# Mutating a minibinder against an HTH hxlR-type domain-containing protein

The target was an HTH hxlR-type domain-containing protein from Bacillales.

Target sequence: MIELKKADLSCPFTAAQKVLSGKWSFMIIFHLKDGPIRFNELLRKFDGLTHASLTKQLKQLESFQIIHREVYNQVPPKVEYSLTDLGKKLYPMINVLTEWGSEYIENCKIN

Starting binder sequence: PSPALVAAASTTRLRIIAAGATYLALVPLLEKAEKEGDRKWARELRRRKKATNAELDVLMDWLNKYYEQEAKEDAEEEANGGGSENN

In silico complex, binder last:
């Protein structure tokens, strides 16, 4: 489990990098953009991802306060995942970064 | 960790971020190519998706080892009374 240390919190760039550098972070944030989703529905968005692997990735993002896990006390119990306010701010940034990175790679390929 | 290792970790995280964004961009493109029956383009997009996933695995492996070493050093520092709580 990746942790933000005191030294990381004094460097905003390092903190952002650690938060965003999980293998499935962008895919999870993307699929949560339209509101809360149950675990199994989210899992179905991935080809061949195991229950354990998704659980680990979700716990990591929850520990960074990017997503929220809500348990509804009903029968049967309902558990949903959603973006926090901080997590919602990441989706537009992911799009801009993707577009810029693609253009950079294209320019390096031409040269 | 050394300044060189700290810089390498930063570069690796940026490469993971870029590859993650690339993987995300490929999903709707592949979906569209499959829906339109463009078999040649869909095959190329699957190849890129697979290559990006492989790149992510390599980068994640390096970065996880970096973090394991960092955690090991932190535990040794804690056991020796050298706190990481310096101001």
């Amino acid at each position: 489990m990746i942790e933000l240390k005191k030294a990381d919190l004094s460097c905003p760039f390092t903190a952002a990098q650690k938060v965003l550098s999980g293998k499935w972070s962008f895919m999870i944030i993307f699929h949560l953009k339209d509101g809360p989703i149950r675990f199994n529905e989210l899992l179905r968005k991935f080809d061949g991802l195991t229950h354990a692997s998704l659980t680990k990735q979700l716990k990591q993002l929850e520990s960074f306060q990017i997503i929220h896990r809500e348990v509804y006390n009903q029968v049967p119990p309902k558990v949903e995942y959603s973006l926090t306010d901080l997590g919602k701010k990441l989706y537009p940034m992911i799009n801009v970064l993707t577009e810029w990175g693609s253009e950079y790679i294209e320019n390096c390929k031409i040269n | 960790p050394s300044p060189a290792l700290v810089a390498a970790a930063s570069t690796t995280r940026l490469r993971i971020i870029a590859a993650g964004a690339t993987y995300l961009a490929l999903v709707p493109l592949l979906e569209k190519a499959e829906k339109e029956g463009d078999r040649k383009w869909a095959r190329e997009l699957r190849r890129r998706k697979k290559a990006t996933n492989a790149e992510l695995d390599v980068l994640m492996d390096w970065l996880n080892k970096y973090y394991e070493q960092e955690a090991k050093e932190d535990a040794e520092e804690e056991a020796n009374g050298g706190g990481s709580e310096n101001n």

Every structure described here, and every gain, loss or lack of change in binding, is a computational estimate rather than a measurement.

## Step 1: Asn53Ala, Asp57Glu, Glu70Pro

Predicted affinity after Asn53Ala, Asp57Glu and Glu70Pro stood far below that of the starting design. All three sites lay in the binder's second helix, where Asn53 had hydrogen-bonded to target Lys23, Asp57 had formed a salt bridge with the same lysine, and Glu70 had rested against target Lys5. The variant could not be placed reliably on the target. Alanine lacks a hydrogen-bonding side chain and proline tends to break helices, so either may have contributed.

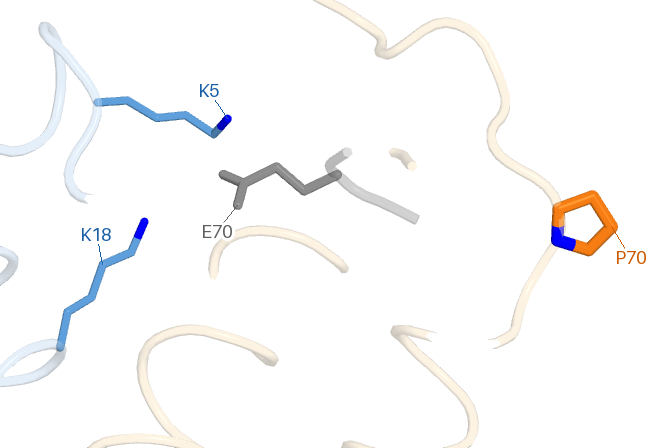
Glu70Pro near target Lys5 and Lys18, overlaid on the earlier design's pose, with the old side chain gray, the new one orange and target residues blue. Here and below, any dashes link polar atoms that lie close in one sampled model; only those that persist from model to model count as bonds in the text.

## Step 2: Ser10Asp, Arg13Phe, Leu24Tyr

Engineered into the starting design, Ser10Asp, Arg13Phe and Leu24Tyr greatly loosened predicted binding. In the binder's first helix, Ser10 and Arg13 had hydrogen-bonded to target Gln17, while Leu24 had nestled against target Phe26, Met27 and Phe30. No trustworthy complex emerged. Phenylalanine cannot replace arginine's hydrogen bond, and tyrosine may have been too bulky and polar for that hydrophobic patch.

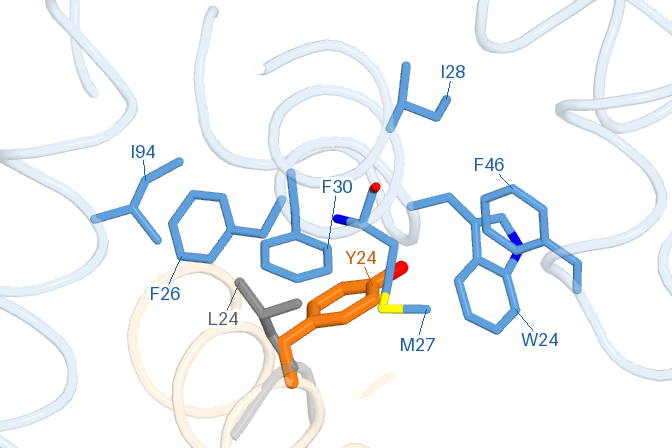
Leu24Tyr, overlaid on the earlier design's pose, among target residues including Phe26, Met27 and Phe30.

## Step 3: Arg13Glu, Glu70Ile

The modelled grip of the Arg13Glu, Glu70Ile variant on the target loosened. Binder Glu13 kept the hydrogen bond to target Gln17 and formed a salt bridge with target Lys18, which looked favorable in itself. However, binder Tyr67 lost its packing against that lysine, and Ile70 no longer reached target Lys5. These losses may have outweighed the new charge pair. The starting design remained the best design so far.

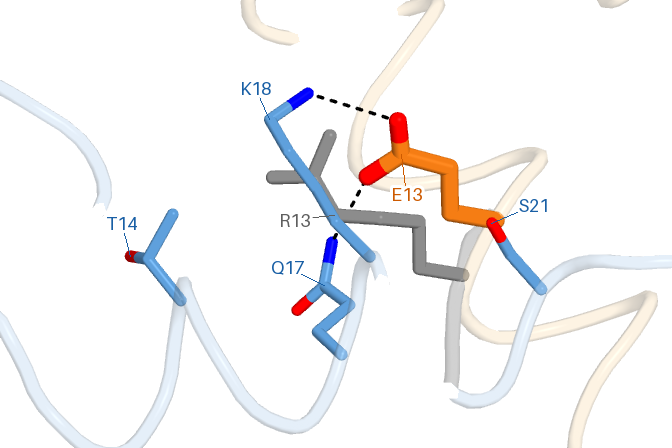
Arg13Glu beside target Thr14, Gln17, Lys18 and Ser21.

## Step 4: Ser10Arg, Gly20Gln, Asn86Glu

Introducing Ser10Arg, Gly20Gln and Asn86Glu into the binder raised its predicted affinity. Gly20, in the first helix, had only grazed target Phe26. Gln20 reached in to hydrogen-bond with the backbone of target Leu20, Gly22, Ser25 and Phe26, and lay against target Lys23 and Phe26. Its amide can both donate and accept hydrogen bonds, which suits exposed backbone around a loop.

Binder Arg10 retained only the backbone hydrogen bond to target Gln17, and position 86, in the tail, stayed clear of the target. Elsewhere, binder Ala25 gained a backbone hydrogen bond to target Ser102. Gln20 was the likeliest source of the gain, though it was not tested alone. All three mutations were carried forward.

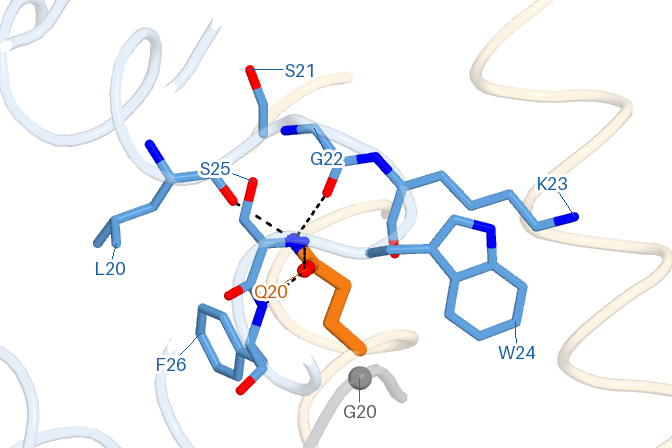
Gly20Gln against the target stretch from Leu20 to Phe26.

## Step 5: Leu29Phe, Tyr67Ile

Computed affinity after Leu29Phe and Tyr67Ile fell far below that of the best design so far. Leu29, in the binder's first helix, had contacted target Ser102, Ile105 and Glu106; phenylalanine lost Ile105. In the second helix, Ile67 kept tyrosine's contact with target Ile2 but not with Lys18.

Binder Arg13 also lost its hydrogen bond to target Gln17 and sat near the like charge of target Lys18. The binder's Ala25 hydrogen bond and its Asp38 salt bridge with target Lys109 disappeared too, suggesting that the altered side chain shapes unsettled both ends of the interface.

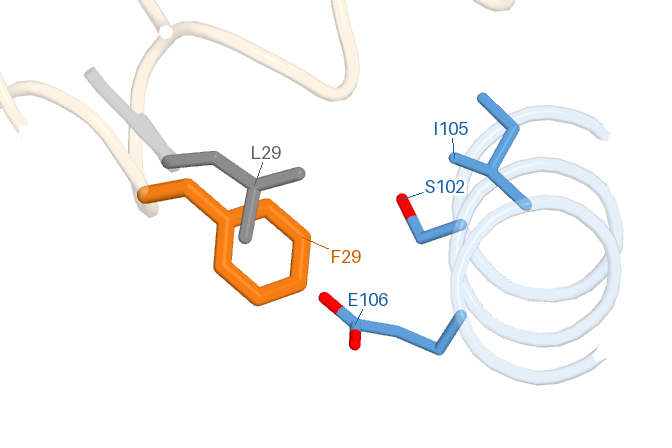
Leu29Phe facing target Ser102, Ile105 and Glu106.

## Step 6: Pro28Arg, Leu29Val

Built into the best design so far, Pro28Arg and Leu29Val tightened predicted binding. Pro28 had scarcely brushed target Ser102. Arg28 extended from the first helix to lie against target Phe30 and Glu99 and hydrogen-bond to target Asn95 and Thr98. Its long stem and polar tip suited this mixed surface, and removing proline may have steadied the helix.

The smaller Val29 kept all of leucine's partners. Binder Ala25 and Leu26 gained contacts with target Gly101 and Ile105, respectively, hinting at a closer fit, although binder Leu24 lost target Met27. Both mutations were kept.

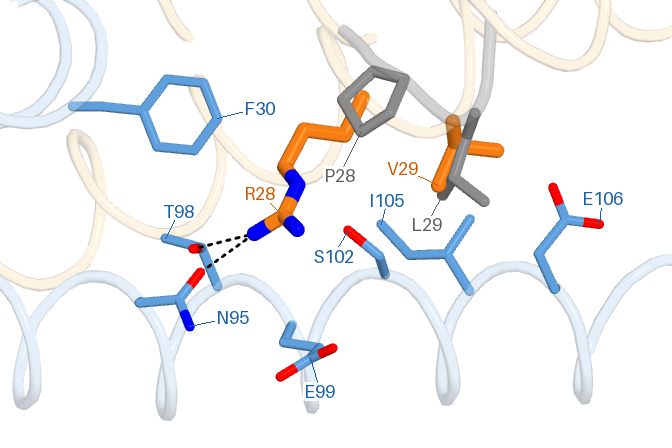
Pro28Arg and Leu29Val with target residues including Phe30, Asn95, Thr98 and Ile105.

## Step 7: Ala21Pro, Asp38Leu, Lys49Gln

The predicted grip of the Ala21Pro, Asp38Leu, Lys49Gln variant loosened sharply, and its position on the target was uncertain. Binder Ala21 had sat against target Phe26 and Leu97, where a proline could distort the first helix. The other mutations removed the charges that had paired binder Asp38, in a loop, with target Lys109 and binder Lys49, in the second helix, with target Asp47. The effects could not be separated.

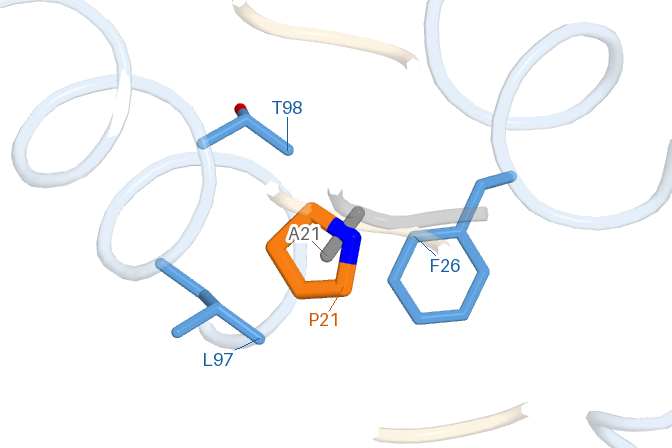
Ala21Pro, overlaid on the earlier design's pose, near target Phe26, Leu97 and Thr98.

## Step 8: Ala21Ser, Val29Ile, Asp74Leu

Introducing Ala21Ser, Val29Ile and Asp74Leu lowered the binder's computed affinity. Binder Ser21 still touched target Phe26 but lost Leu97, perhaps because a hydroxyl suited this nonpolar spot poorly. Ile29 kept valine's partners, while Leu74, in the tail, gave up a salt bridge with target Lys5.

Nearby, binder Leu24 lost target Phe26, and binder Ala25 lost target Gly101 and its hydrogen bond to target Ser102. A new salt bridge between binder Arg28 and target Glu99 apparently did not compensate.

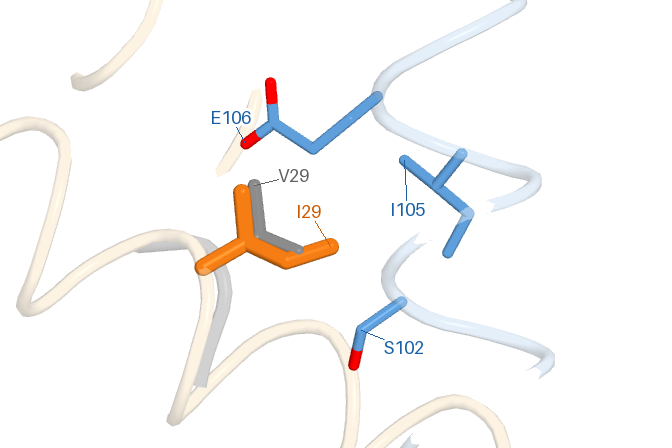
Val29Ile beside target Ser102, Ile105 and Glu106.

## Step 9: Thr11Ile, Asp74Glu

Predicted affinity after Thr11Ile and Asp74Glu stood about level with that of the best design so far. Binder position 11, in the first helix, made no lasting target contact with either side chain. Glu74 preserved aspartate's salt bridge with target Lys5, though binder Glu70 stopped packing against that lysine. Neither mutation was retained.

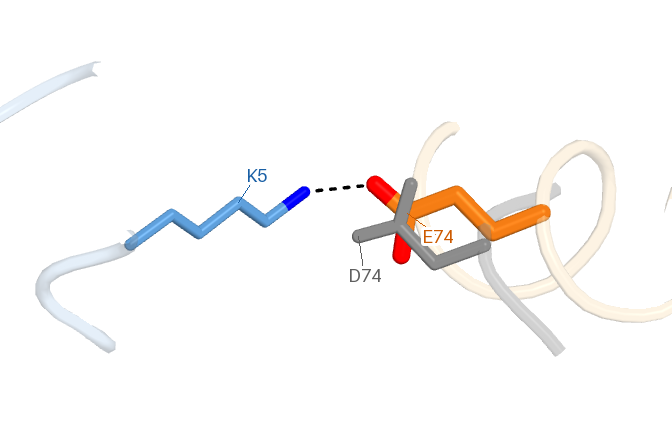
Asp74Glu next to target Lys5.

## Step 10: Asp38Gln, Asn53Asp, Asp74Pro

Engineered into the best design so far, Asp38Gln, Asn53Asp and Asp74Pro tightened modelled binding. Binder Asp53 turned asparagine's hydrogen bond with target Lys23 into a salt bridge and added packing against target Trp24. With binder Asp57 already there, the lysine now lay between acidic partners, a plausible source of the gain.

Binder Gln38 exchanged its salt bridge with target Lys109 for a hydrogen bond, and Pro74 let go of target Lys5. Those loop charge pairs therefore appeared dispensable. All three mutations were carried forward.

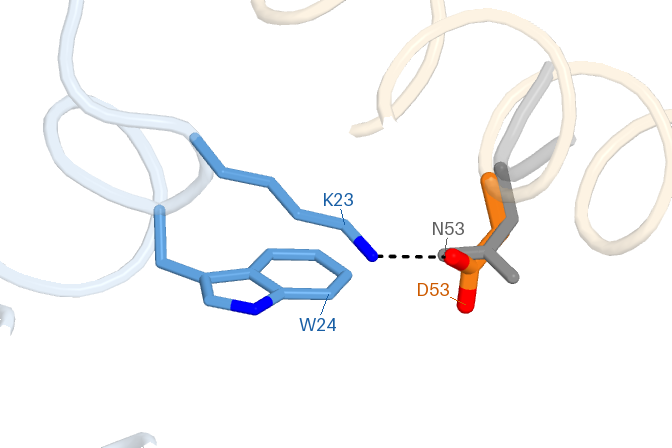
Asn53Asp with target Lys23 and Trp24.

## Step 11: Gln20His, Val29Tyr

The computed grip of the Gln20His, Val29Tyr variant loosened greatly, leaving no dependable model of the complex. A rigid histidine ring probably could not reproduce binder Gln20's hydrogen bonds to the target backbone. Tyrosine also put a large ring where binder Val29 had fitted against target Ser102, Ile105 and Glu106, echoing the phenylalanine of step 5.

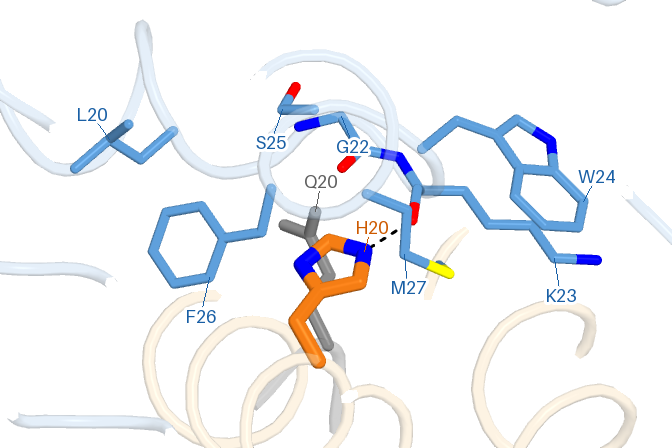
Gln20His near target residues including Leu20, Gly22, Ser25 and Phe26.

## Step 12: Arg13Asn, Leu56Tyr, Tyr67Phe

Introducing Arg13Asn, Leu56Tyr and Tyr67Phe steeply lowered predicted affinity. Binder Arg13 had spanned target Gln17, Lys18 and Ser21, Leu56 had flanked target Lys23, and Tyr67 had covered target Ile2 and Lys18. The variant's placement was too uncertain to assign contacts. Asparagine may have been too short, or Tyr56 may have crowded the lysine; Phe67 removed only a hydroxyl.

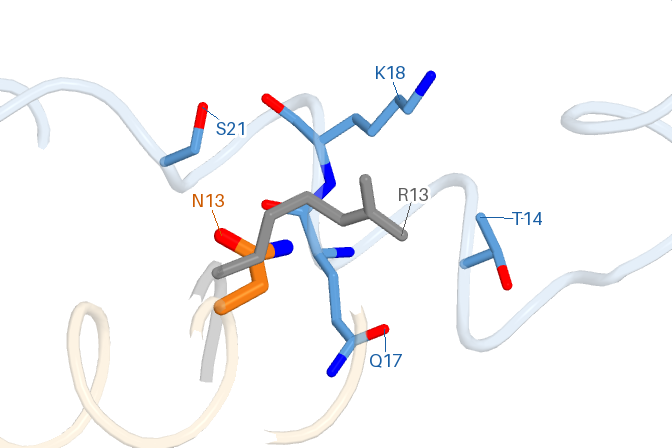
Arg13Asn beside target Thr14, Gln17, Lys18 and Ser21.

## Step 13: Arg13Lys, Val29Pro, Leu63Phe

Modelled affinity after Arg13Lys, Val29Pro and Leu63Phe stood far below that of the best design so far, and no convincing bound arrangement was found. Lysine kept binder Arg13's charge but not its broad hydrogen-bonding tip. Pro29 risked bending the first helix where it met target Ile105, and Phe63 added bulk where the second helix had only skimmed target Ser21. Any of these could have mattered.

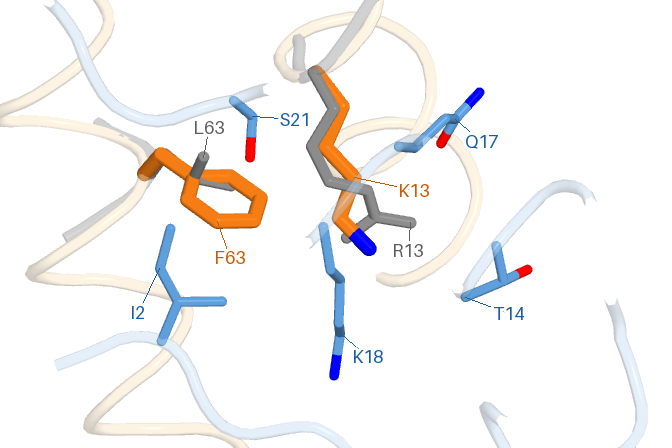
Arg13Lys and Leu63Phe, overlaid on the earlier design's pose, near target residues including Gln17, Lys18 and Ser21.

## Step 14: Arg13Met, Arg28Leu, Tyr67Phe

Added to the best design so far, Arg13Met, Arg28Leu and Tyr67Phe loosened predicted binding. Binder Met13 preserved arginine's packing but lost the hydrogen bond to target Gln17. Leu28 retained only target Phe30, giving up Glu99 and the hydrogen bonds to Asn95 and Thr98. Binder Phe67 kept tyrosine's contacts, so the loss of the arginines' polar tips was the more likely explanation.

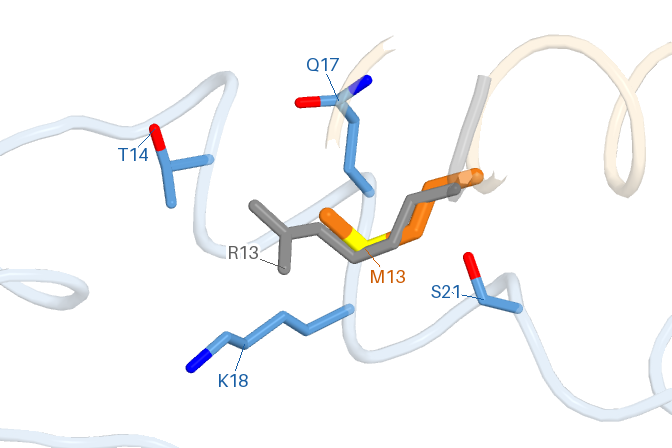
Arg13Met against target Thr14, Gln17, Lys18 and Ser21.

## Step 15: Arg10Lys, Arg13Gln, Asp53Met

The predicted grip of the Arg10Lys, Arg13Gln, Asp53Met variant loosened greatly. Binder Lys10 made a backbone hydrogen bond to target Gln17, whereas Arg10 had by now been resting on target Phe13. Binder Gln13 lost both the hydrogen bond to target Gln17 and contact with Lys18.

Met53 still touched target Lys23 and Trp24 but could not form a salt bridge, and binder Leu56 slipped off that lysine. Binder Leu24 also lost target Phe26. Packing alone seemed a poor substitute for the polar pairings.

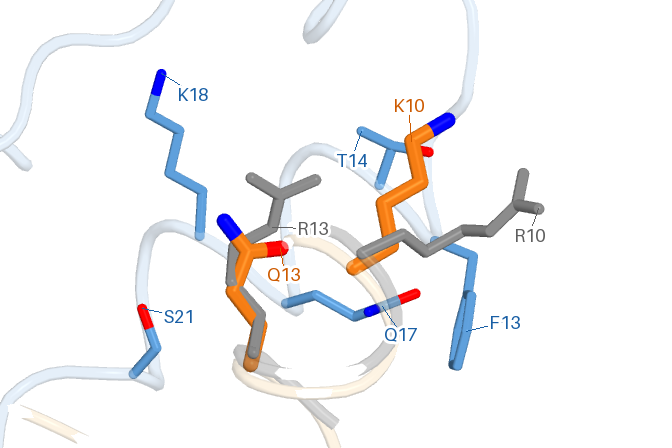
Arg10Lys and Arg13Gln with target residues including Phe13, Gln17 and Lys18.

## Step 16: Arg48His, Asp57Glu, Glu70Asp

Introducing Arg48His, Asp57Glu and Glu70Asp into the second helix lowered the binder's expected affinity. Binder Glu57 and Asp70 preserved the salt bridges with target Lys23 and Lys5, respectively, but the shorter Asp70 no longer packed along its lysine. His48 lost a marginal contact with target Ile105, and binder Leu14 lost target Phe13. These small changes did not clearly explain the decline.

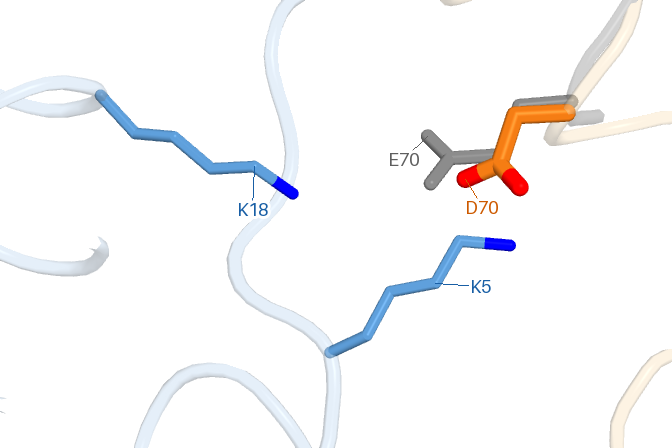
Glu70Asp near target Lys5 and Lys18.

## Step 17: Arg13His, Leu14Tyr, Tyr23Trp

Predicted affinity after Arg13His, Leu14Tyr and Tyr23Trp stood far below that of the best design so far. Binder His13 kept arginine's packing and hydrogen-bonded to target Ser21 and the backbone of Gln17. However, binder Tyr14 lost target Phe13, and Trp23 lost tyrosine's contacts with target Trp24 and Met27. Binder Ile17 and Arg28 also shed contacts, suggesting that the larger rings kept the first helix from seating properly.

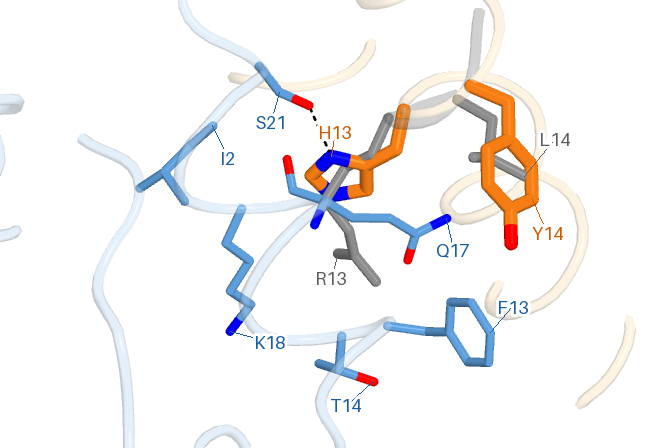
Arg13His and Leu14Tyr among target residues including Phe13, Gln17, Lys18 and Ser21.

## The best design overall

The design from step 10 was the best overall, with a confidently modelled interface and predicted binding far stronger than at the start. It carried Ser10Arg, Gly20Gln, Pro28Arg, Leu29Val, Asp38Gln, Asn53Asp, Asp74Pro and Asn86Glu.

Final binder sequence: PSPALVAAARTTRLRIIAAQATYLALVRVLEKAEKEGQRKWARELRRRKKATDAELDVLMDWLNKYYEQEAKEPAEEEANGGGSEEN

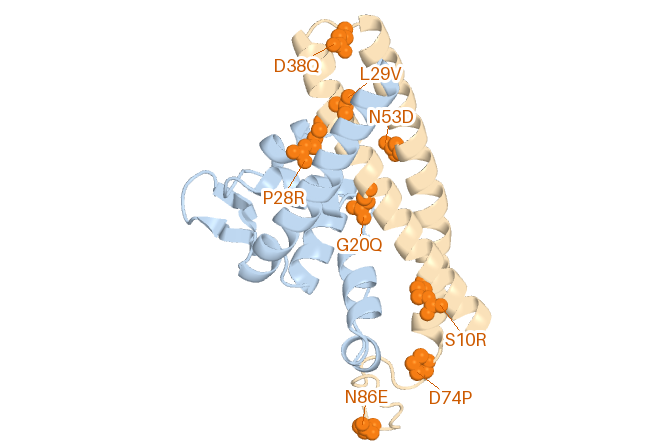
The whole final complex, with the target pale blue, the binder pale orange and side chains that differ from the start as orange spheres.

## What the predictions favor against this target

Mutations were always tested in groups, so these preferences are inferences. The predictions favor a first helix with snug nonpolar contacts: binder Leu14 on target Phe13, binder Ile17, Ala21 and Leu24 around target Phe26, binder Tyr23 on target Trp24 and Met27, and a compact binder Val29 against target Ile105.

They also favor long polar side chains along that helix: binder Gln20 for the backbone around target Gly22, binder Arg28 for target Asn95 and Thr98, and binder Arg13 for target Gln17. Every variant that replaced Arg13 was predicted to bind more weakly.

On the second helix, they favor aspartates at binder positions 53 and 57 for target Lys23, an aromatic ring at 67 for target Ile2 and Lys18, and glutamate at 70 for target Lys5. Charges at binder loop positions 38 and 74 appear optional.

The predictions argue against prolines within the contacting helices, larger rings at binder positions 14, 23, 24 and 29, and nonpolar replacements for the side chains that anchor the binder through hydrogen bonds or to target Lys23.